Target, a small CPxCG-related zinc finger protein: MTTANDSDETPRVPIVCPDCETTSRVPLSDVADAIERHNDQLHDGEAVAEVDPDIADRIADLAADELGLLENTE

Starting nanobody, numbered sequentially rather than by an antibody scheme: QVKLQESGGGLVQPGESLTLSCAVSVRSFSLYNTGWYRQAPGKQREMVASINFLGRIRYLDSVKGRFTVSRDNTKNTVKLQMNSLKPEDTAIYYCNALRLSSYGNEHYWGQGTQVTVSS

A model of the two together, with the target as the first chain:
Amino acid sequence: MTTANDSDETPRVPIVCPDCETTSRVPLSDVADAIERHNDQLHDGEAVAEVDPDIADRIADLAADELGLLENTE
Amino acid sequence: QVKLQESGGGLVQPGESLTLSCAVSVRSFSLYNTGWYRQAPGKQREMVASINFLGRIRYLDSVKGRFTVSRDNTKNTVKLQMNSLKPEDTAIYYCNALRLSSYGNEHYWGQGTQVTVSS
Repeated sequence: MTTANDSDETPRVPIVCPDCETTSRVPLSDVADAIERHNDQLHDGEAVAEVDPDIADRIADLAADELGLLENTE
Repeated sequence: QVKLQESGGGLVQPGESLTLSCAVSVRSFSLYNTGWYRQAPGKQREMVASINFLGRIRYLDSVKGRFTVSRDNTKNTVKLQMNSLKPEDTAIYYCNALRLSSYGNEHYWGQGTQVTVSS
């Protein structure tokens, strides 16, 4: 690891809202909360914001591998 | 309150098929990773199939080509189509759902449904 790599340890995921014409980038662990908060605050809970579909397929393996379904059983 | 309700288990002969279904009572279901795990007596629980919230599907090697996982975000359901069942597929099958959050991940399990493949 070289210096200044903290942002590289948590992949940034682009979230797009076609109605607001905005894009934001958040760590993978924040994606669900960011999408839900945006939709609740700006779209009455409707599922408008989403992970950028142009990118989603390329990062989907990172989401599966980093989440480790068994690691959070409680 | 979050509830996961599995259905579709049963007793079948080798080579037959079953479809498991899981109803997941959450808001924003499309933001959850979902999947199926199984546990046979005396064995460790193992992942069988999963669909993460970005749509990536993964399978246990021994079920590839025989099992198909799917989800319907409008009905809040996850399904597992199990074809060509073998005695080694006998287990309790559990549905699960995981939502990542910096404030604490949410991880939920159903109570399980028994699948028994006899010969």

All structures and outcomes here are computed, not measured, and real binding may differ.

## Candidate 1

Leu98Ser/Ser101Glu changes two CDR3 residues: Leu98 packs against the target's Leu67, and Ser101 hydrogen-bonds to its Asp33. Set against the parent, here the starting nanobody, this is a much weaker predicted binder. Ser98 finds no steady partner, Glu101 sits near the acidic Asp33, and the binder shifts, losing CDR2 contacts. Lost packing and charge repulsion probably both contribute.

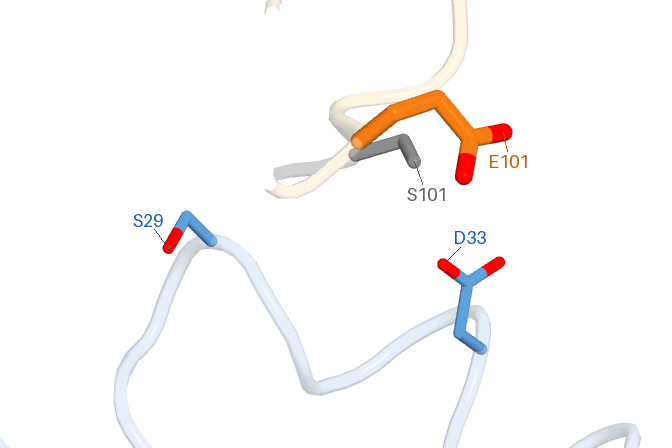
Ser101Glu beside target Ser29 and Asp33, with the old side chain gray, the new one orange and target residues blue. In every panel, a dashed line is a polar contact in that particular model; the text counts only contacts that most of the models share.

## Candidate 2

Asn33Phe/Phe53Ile/Ser101Asn touches all three CDRs, replacing contacts with the target's Leu67, Leu28/Val31 and Asp33, respectively. The predicted interface is far worse than the parent's. No reliable pose emerges, so the cause is unclear.

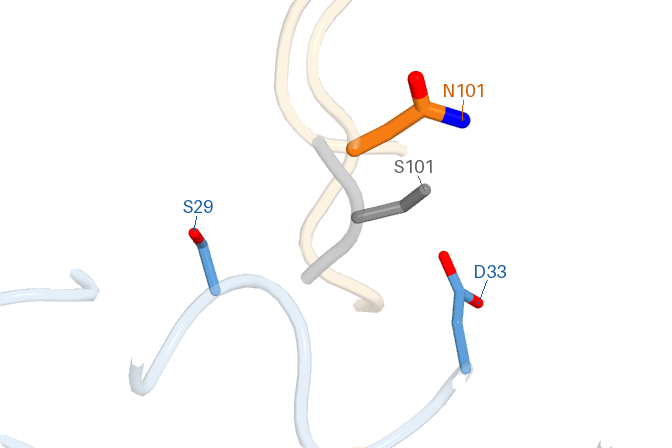
Ser101Asn overlaid on the parent's pose, with target Ser29 and Asp33.

## Candidate 3

Leu100Ile/Ser102Gln alters CDR3, where Leu100 rests on the target's Leu28 and Ser29, and Ser102 hydrogen-bonds to its Ser29 backbone and Asp30. The pair greatly impairs modelled binding. The binder's placement is uncertain, though earlier branching at 100 or extra length at 102 might fit poorly.

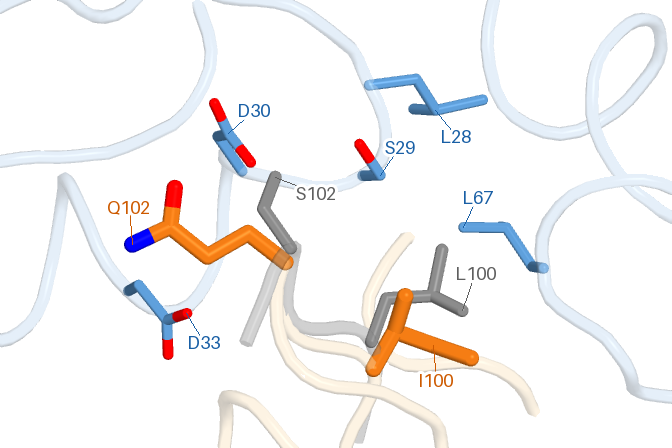
Leu100Ile/Ser102Gln with target Leu28, Ser29, Asp30, Asp33 and Leu67.

## Candidate 4

Leu100Thr/Ser102Asn replaces the same packing and hydrogen bonds with two polar residues. Predicted affinity moves downward. In a shifted pose, Thr100 only grazes the target, and Asn102 bonds to target Asp33 instead. Threonine may be too short and polar to cover target Leu28.

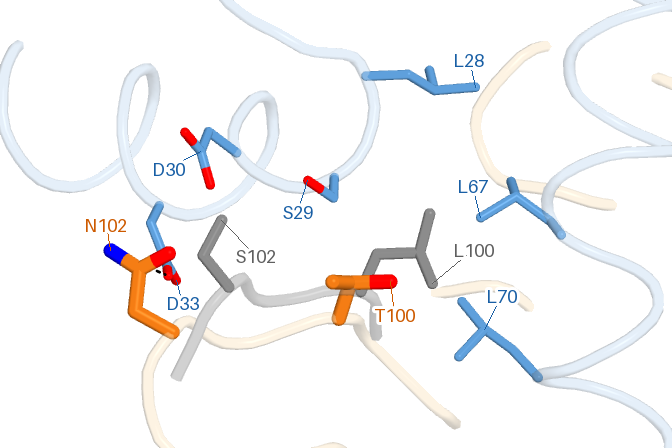
Leu100Thr/Ser102Asn with target Leu28, Ser29, Asp30, Asp33, Leu67 and Leu70.

## Candidate 5

Asn52Leu/Arg56Lys lies in CDR2. Asn52 touches the target's Ala63 and hydrogen-bonds to its Ala60 backbone, while Arg56 packs on Ala60 and forms a salt bridge with Asp61. The computed verdict is stabilizing, and this becomes the parent. The pose adjusts, with Leu52 covering target Ala63, Ala64 and Leu67 and Lys56 keeping the salt bridge. This alanine-rich helix face plausibly suits a hydrophobic partner, though neither swap is tested alone.

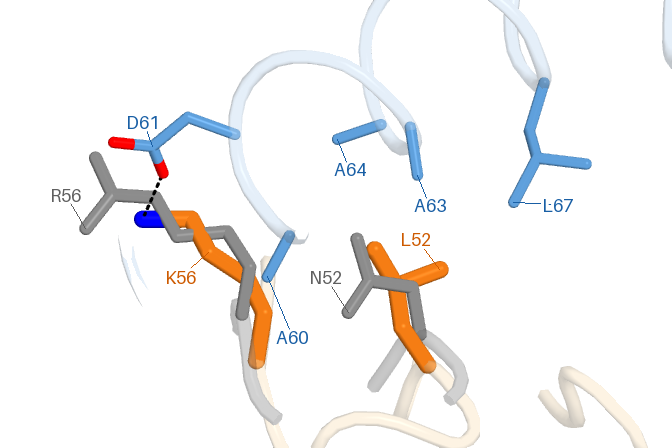
Asn52Leu/Arg56Lys with target Ala60, Asp61, Ala63, Ala64 and Leu67.

## Candidate 6

Ser30Arg/Leu100Met changes a CDR1 serine with no steady contact and the leucine now lying on the target's Leu28 and Leu67. In a word, the prediction is worse. Arg30 reaches target Ala47 and Met100 adds Glu66, but the pose moves. Lost hydrogen bonds from binder Ser101 and Ser102 may outweigh those gains.

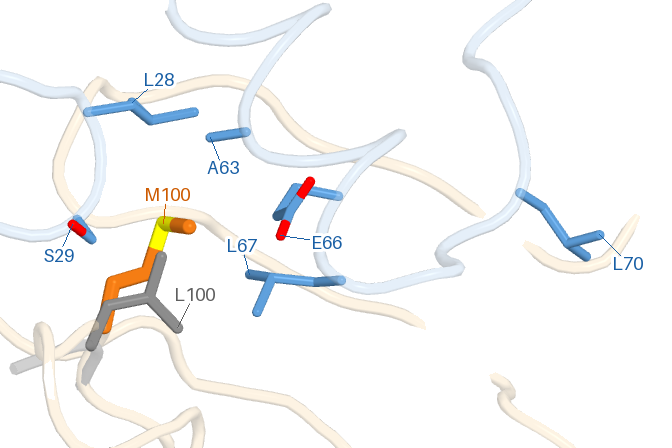
Leu100Met with target Leu28, Ser29, Ala63, Glu66, Leu67 and Leu70.

## Candidate 7

Ser28Gly/Ser30Arg/Arg58Ile replaces Ser28, which hydrogen-bonds to the target's Glu36, the unengaged Ser30, and CDR2's Arg58, which packs on target Ala64 and bonds to its backbone. The variant is a weaker predicted binder than the parent. Arg30 meets target Ala47 and Ile58 meets Leu69 and Leu70, but Gly28 hardly reaches Glu36. The binder shifts and again loses CDR3 hydrogen bonds, a plausible cost.

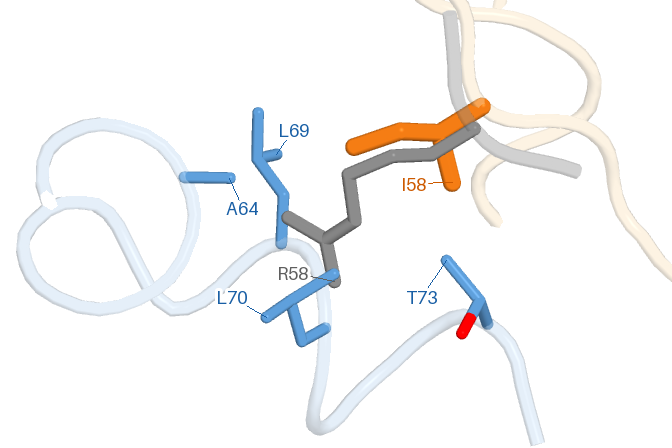
Arg58Ile with target Ala64, Leu69, Leu70 and Thr73.

## Candidate 8

Ser30Arg/Arg58Ile/Leu100Met recombines those swaps, replacing the free serine, the arginine on target Ala64 and the leucine on target Leu28 and Leu67. The modelled interface is better, and all three carry forward. Arg30 touches target Ala47, Ile58 packs on Leu69 and Leu70, and Met100 spans Leu28, Glu66 and Leu67. Only Arg58Ile separates this from candidate 6, so it helps in this background, probably by matching a hydrophobic side chain to the target's leucine pair.

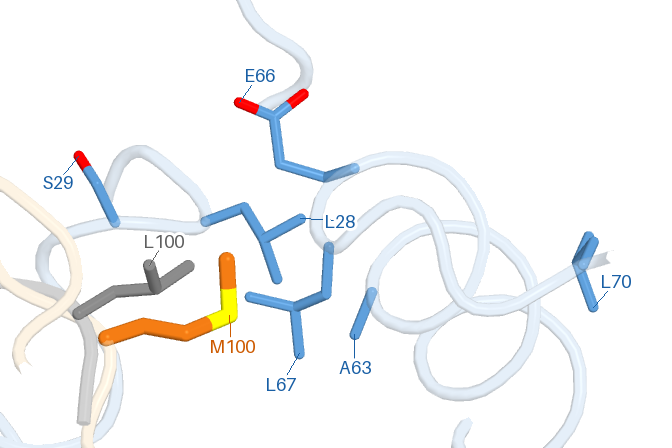
Leu100Met with target Leu28, Ser29, Ala63, Glu66, Leu67 and Leu70.

## Candidate 9

Ile58Arg/Met100Tyr/Tyr103Ser replaces both newly installed hydrophobic residues and a CDR3 tyrosine without a steady contact. It severely impairs predicted binding. Arg58 trades the target's leucine pair for a salt bridge with Asp65, Tyr100 keeps Leu67 but leaves Leu28, and Ser103 brushes Asp33. The salt bridge seems a poor substitute for the lost packing.

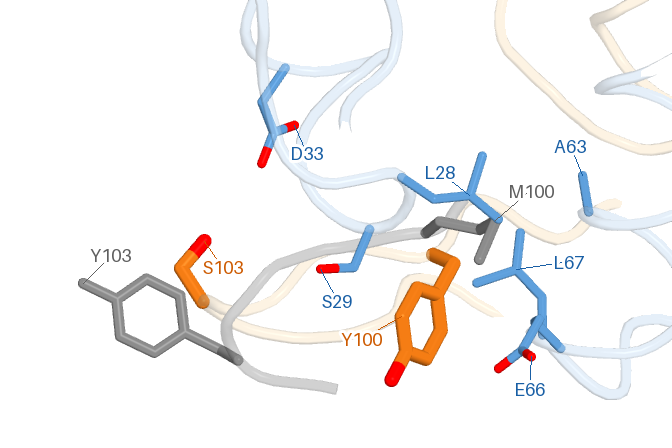
Met100Tyr/Tyr103Ser with target Leu28, Ser29, Asp33, Ala63, Glu66 and Leu67.

## Candidate 10

Thr34Met/His107Asn changes a CDR1 and a CDR3 residue, neither in steady contact with the target. Expected affinity moves upward, making this the parent. Neither new residue engages the target, yet binder Met100 gains target Ala63, and binder Ser101 and Ser102 recover hydrogen bonds to Asp33 and Ser29. An indirect effect on loop shape is possible, but the contacts do not establish it.

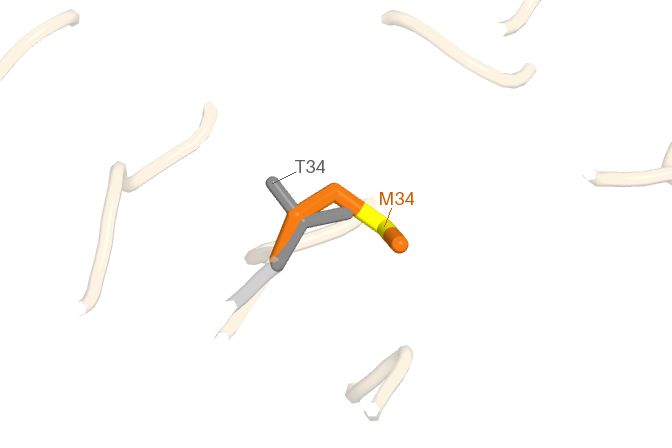
Thr34Met, with no target residue near enough to draw.

## Candidate 11

Ser28Met/Leu52Ala/Ser102Asn replaces the serine bonded to target Glu36, the leucine on target Ala63 and Ala64, and the serine bonded to target Ser29 and Asp30. The computed verdict is strongly destabilizing. With three contact sites altered and no dependable pose, no single swap can be blamed.

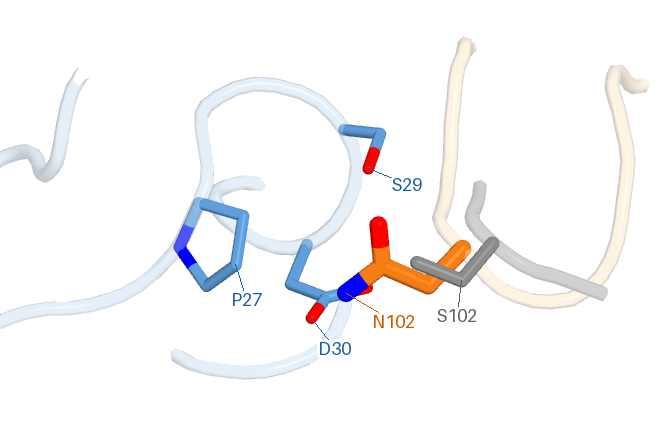
Ser102Asn overlaid on the parent's pose, with target Pro27, Ser29 and Asp30.

## Candidate 12

Phe53Ala/Leu54Pro changes the CDR2 tip, where Phe53 touches the target's Val31 and Leu54 its Val51, Ile59 and Ala60. The prediction, in short, is much worse. No convincing complex forms. Alanine removes hydrophobic bulk and proline constrains the backbone, and either could unseat the loop.

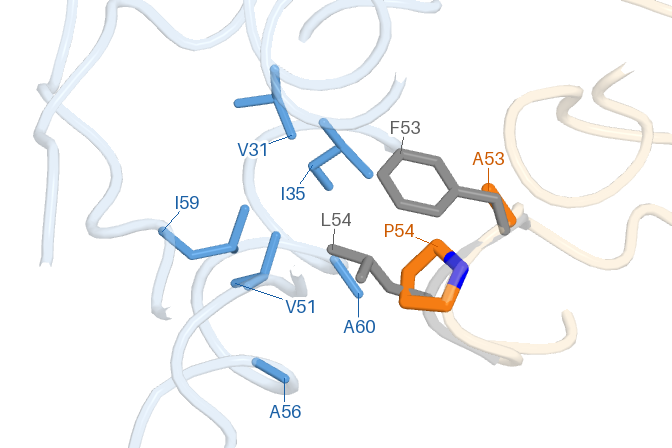
Phe53Ala/Leu54Pro overlaid on the parent's pose, with target Val31, Ile35, Val51, Ala56, Ile59 and Ala60.

## Candidate 13

Lys56Ala/Ser102Lys removes a lysine that lies along the target's Ala60, Asp61 and Ala64, plus the serine bonded to its Ser29 and Asp30. This is a weaker predicted binder than the parent. Ala56 keeps only Ala60, and Lys102 touches Asp30 without a salt bridge. Losing the Asp61 salt bridge and the serine's hydrogen bonds likely explains the drop.

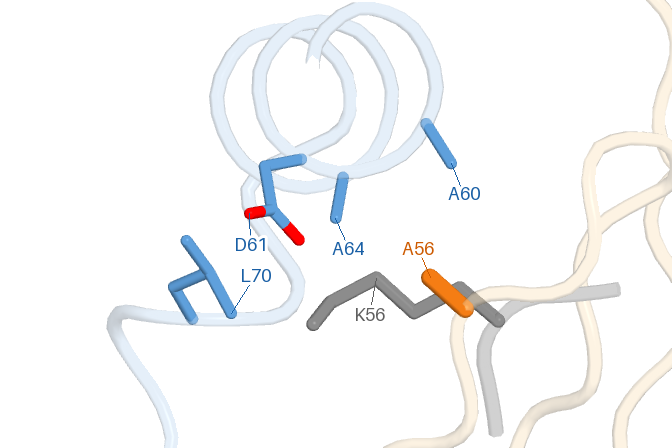
Lys56Ala with target Ala60, Asp61, Ala64 and Leu70.

## Candidate 14

Leu31Gln/Leu98Trp replaces CDR1's leucine on target Ala32, Ile35 and Glu36, and CDR3's leucine on target Leu67. The interface is expected to be far worse. The pose is unresolved, but glutamine may be too polar for its patch, or tryptophan too large.

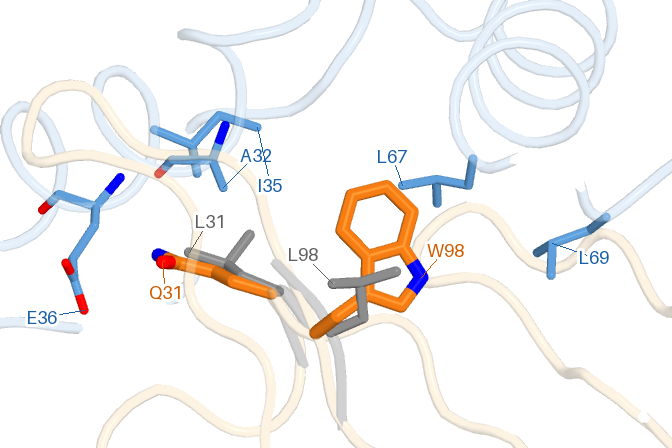
Leu31Gln/Leu98Trp overlaid on the parent's pose, with target Ala32, Ile35, Glu36, Leu67 and Leu69.

## Candidate 15

Asn33Ile/Phe53Tyr changes the residues touching the target's Leu67 and Val31, respectively. It sharply impairs modelled binding. Ile33 scarcely meets Leu67, while Tyr53 keeps Val31 and adds Leu28. Binder Leu54 slips off target Ala60 and Lys56 loses packing, suggesting a disturbed CDR2 fit.

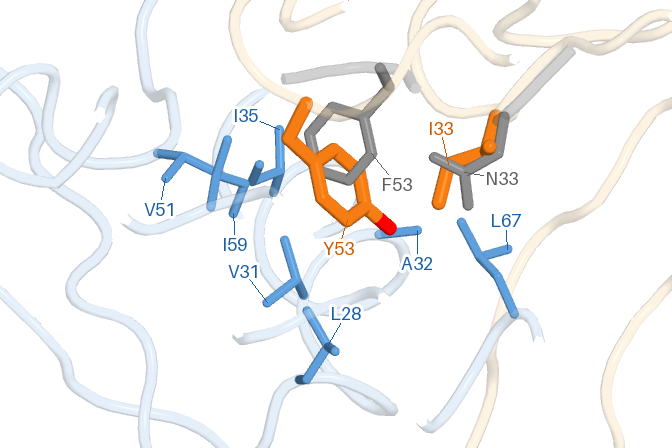
Asn33Ile/Phe53Tyr with target Leu28, Val31, Ala32, Ile35, Val51, Ile59 and Leu67.

## Candidate 16

Ser28Tyr/Arg30Ile/Lys56Tyr replaces the partners of target Glu36, Ala47 and Asp61, respectively. Predicted affinity falls steeply. Tyr28 hydrogen-bonds to target Asp40 and Tyr56 to Asp61, while Ile30 has no steady contact. The salt bridges from binder 56 to Asp61 and from binder Arg27 to Glu36 disappear, and neutral hydrogen bonds probably cannot compensate.

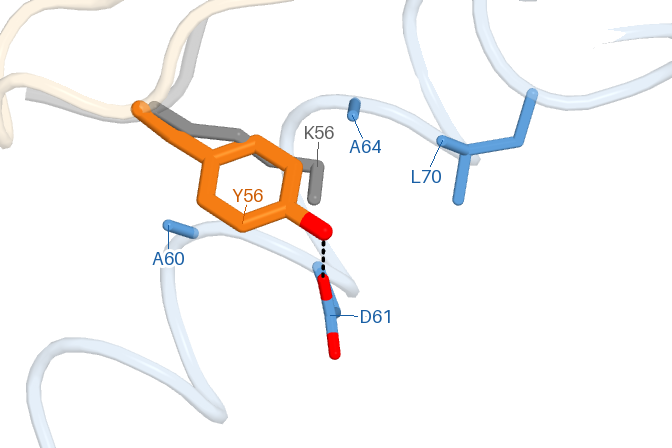
Lys56Tyr with target Ala60, Asp61, Ala64 and Leu70.

## Candidate 17

Leu52Asn/Met100Leu restores two starting residues, replacing the leucine on target Ala63 and Ala64 and the methionine on target Leu28, Ala63 and Leu67. The computed verdict is destabilizing. Asn52 regains its bond to the target's Ala60 backbone, but neither residue covers Ala63, and binder Ile58 loses target Leu69. Continuous hydrophobic coverage appears more valuable here.

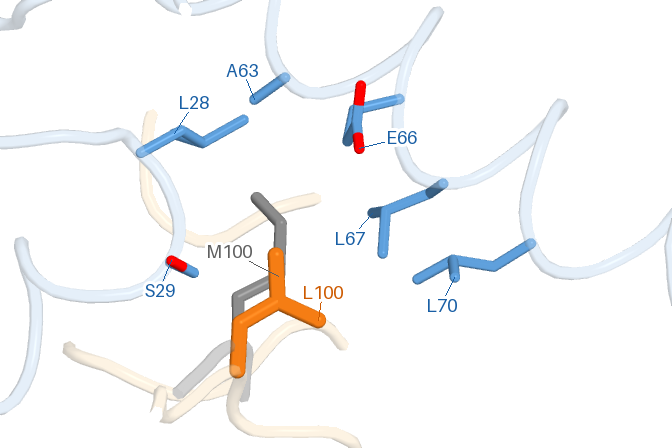
Met100Leu with target Leu28, Ser29, Ala63, Glu66, Leu67 and Leu70.

## Candidate 18

Ser28Asp/Leu54Asp/Ser102Ile replaces the serines bonded to target Glu36 and Ser29/Asp30, and the leucine on target Val51, Ile59 and Ala60. Summed up, the prediction is far worse. No pose is trustworthy, but the parent's geometry would put Asp28 beside an acid and Asp54 against hydrophobic residues, while Ile102 lacks serine's hydroxyl.

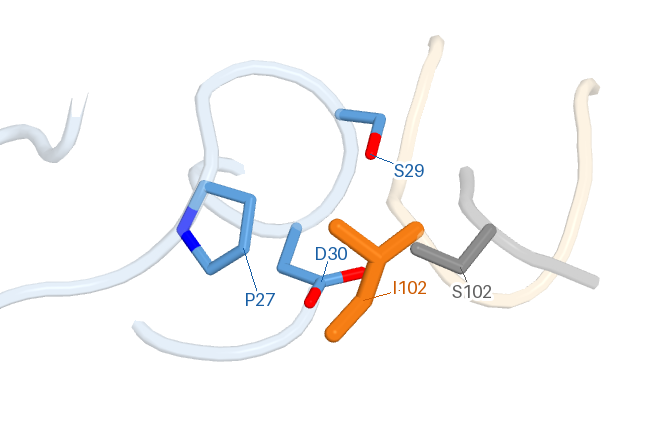
Ser102Ile overlaid on the parent's pose, with target Pro27, Ser29 and Asp30.

## Candidate 19

Arg27Glu/Ser50Ala changes CDR1's arginine, salt-bridged to the target's Glu36 and Asp40, and a CDR2 serine that grazes its Leu69. Against the parent, this is a much weaker predicted binder. It has no settled pose. Charge reversal beside two acids is the likelier cause, though it is not isolated.

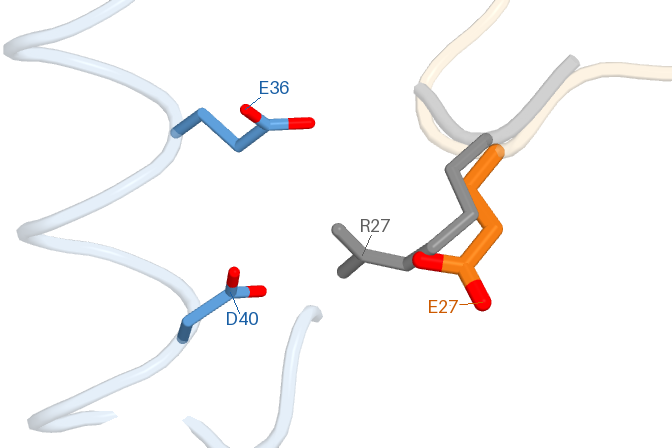
Arg27Glu overlaid on the parent's pose, with target Glu36 and Asp40.

## What this target wants

The best design is candidate 10, carrying Ser30Arg/Thr34Met/Asn52Leu/Arg56Lys/Arg58Ile/Leu100Met/His107Asn. Its interface is modelled with confidence, and it is predicted to bind far better than the starting nanobody.

Final sequence: QVKLQESGGGLVQPGESLTLSCAVSVRSFRLYNMGWYRQAPGKQREMVASILFLGKIIYLDSVKGRFTVSRDNTKNTVKLQMNSLKPEDTAIYYCNALRMSSYGNENYWGQGTQVTVSS

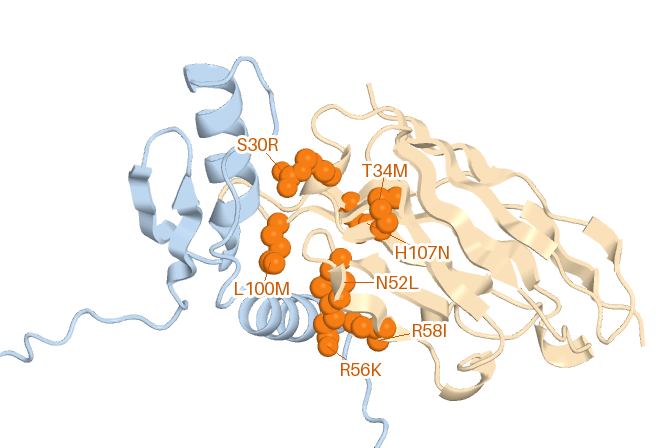
The final complex, with the target pale blue, the binder pale orange and side chains that differ from the start as orange spheres.

The predictions favor hydrophobic coverage of the target's helices and adjoining loops. Binder Leu52, Leu98 and Met100 cover target Leu28, Ala63, Ala64 and Leu67, with Asn33 also touching Leu67. Binder Ile58 takes target Leu69 and Leu70, Phe53 and Leu54 take Val31, Val51, Ile59 and Ala60, and Leu31 takes Ala32 and Ile35.

Around that surface, they favor positive charges and small hydrogen-bonding side chains facing the target's acids. Binder Arg27 pairs with Glu36 and Asp40, Lys56 with Asp61, and Arg99, never varied, with Asp33 and Glu36. Binder serines 28, 101 and 102 bond to target Glu36, Asp33 and Ser29/Asp30, respectively.

They disfavor acids at binder 27, 28, 54 or 101, larger replacements for those serines, and shrinking the hydrophobic residues or making them polar. Every candidate that alters binder Asn33 or Phe53 also fares poorly. Because swaps always come in groups, these preferences are inferences, and a swap that appears in a weaker candidate can still belong in a stronger combination.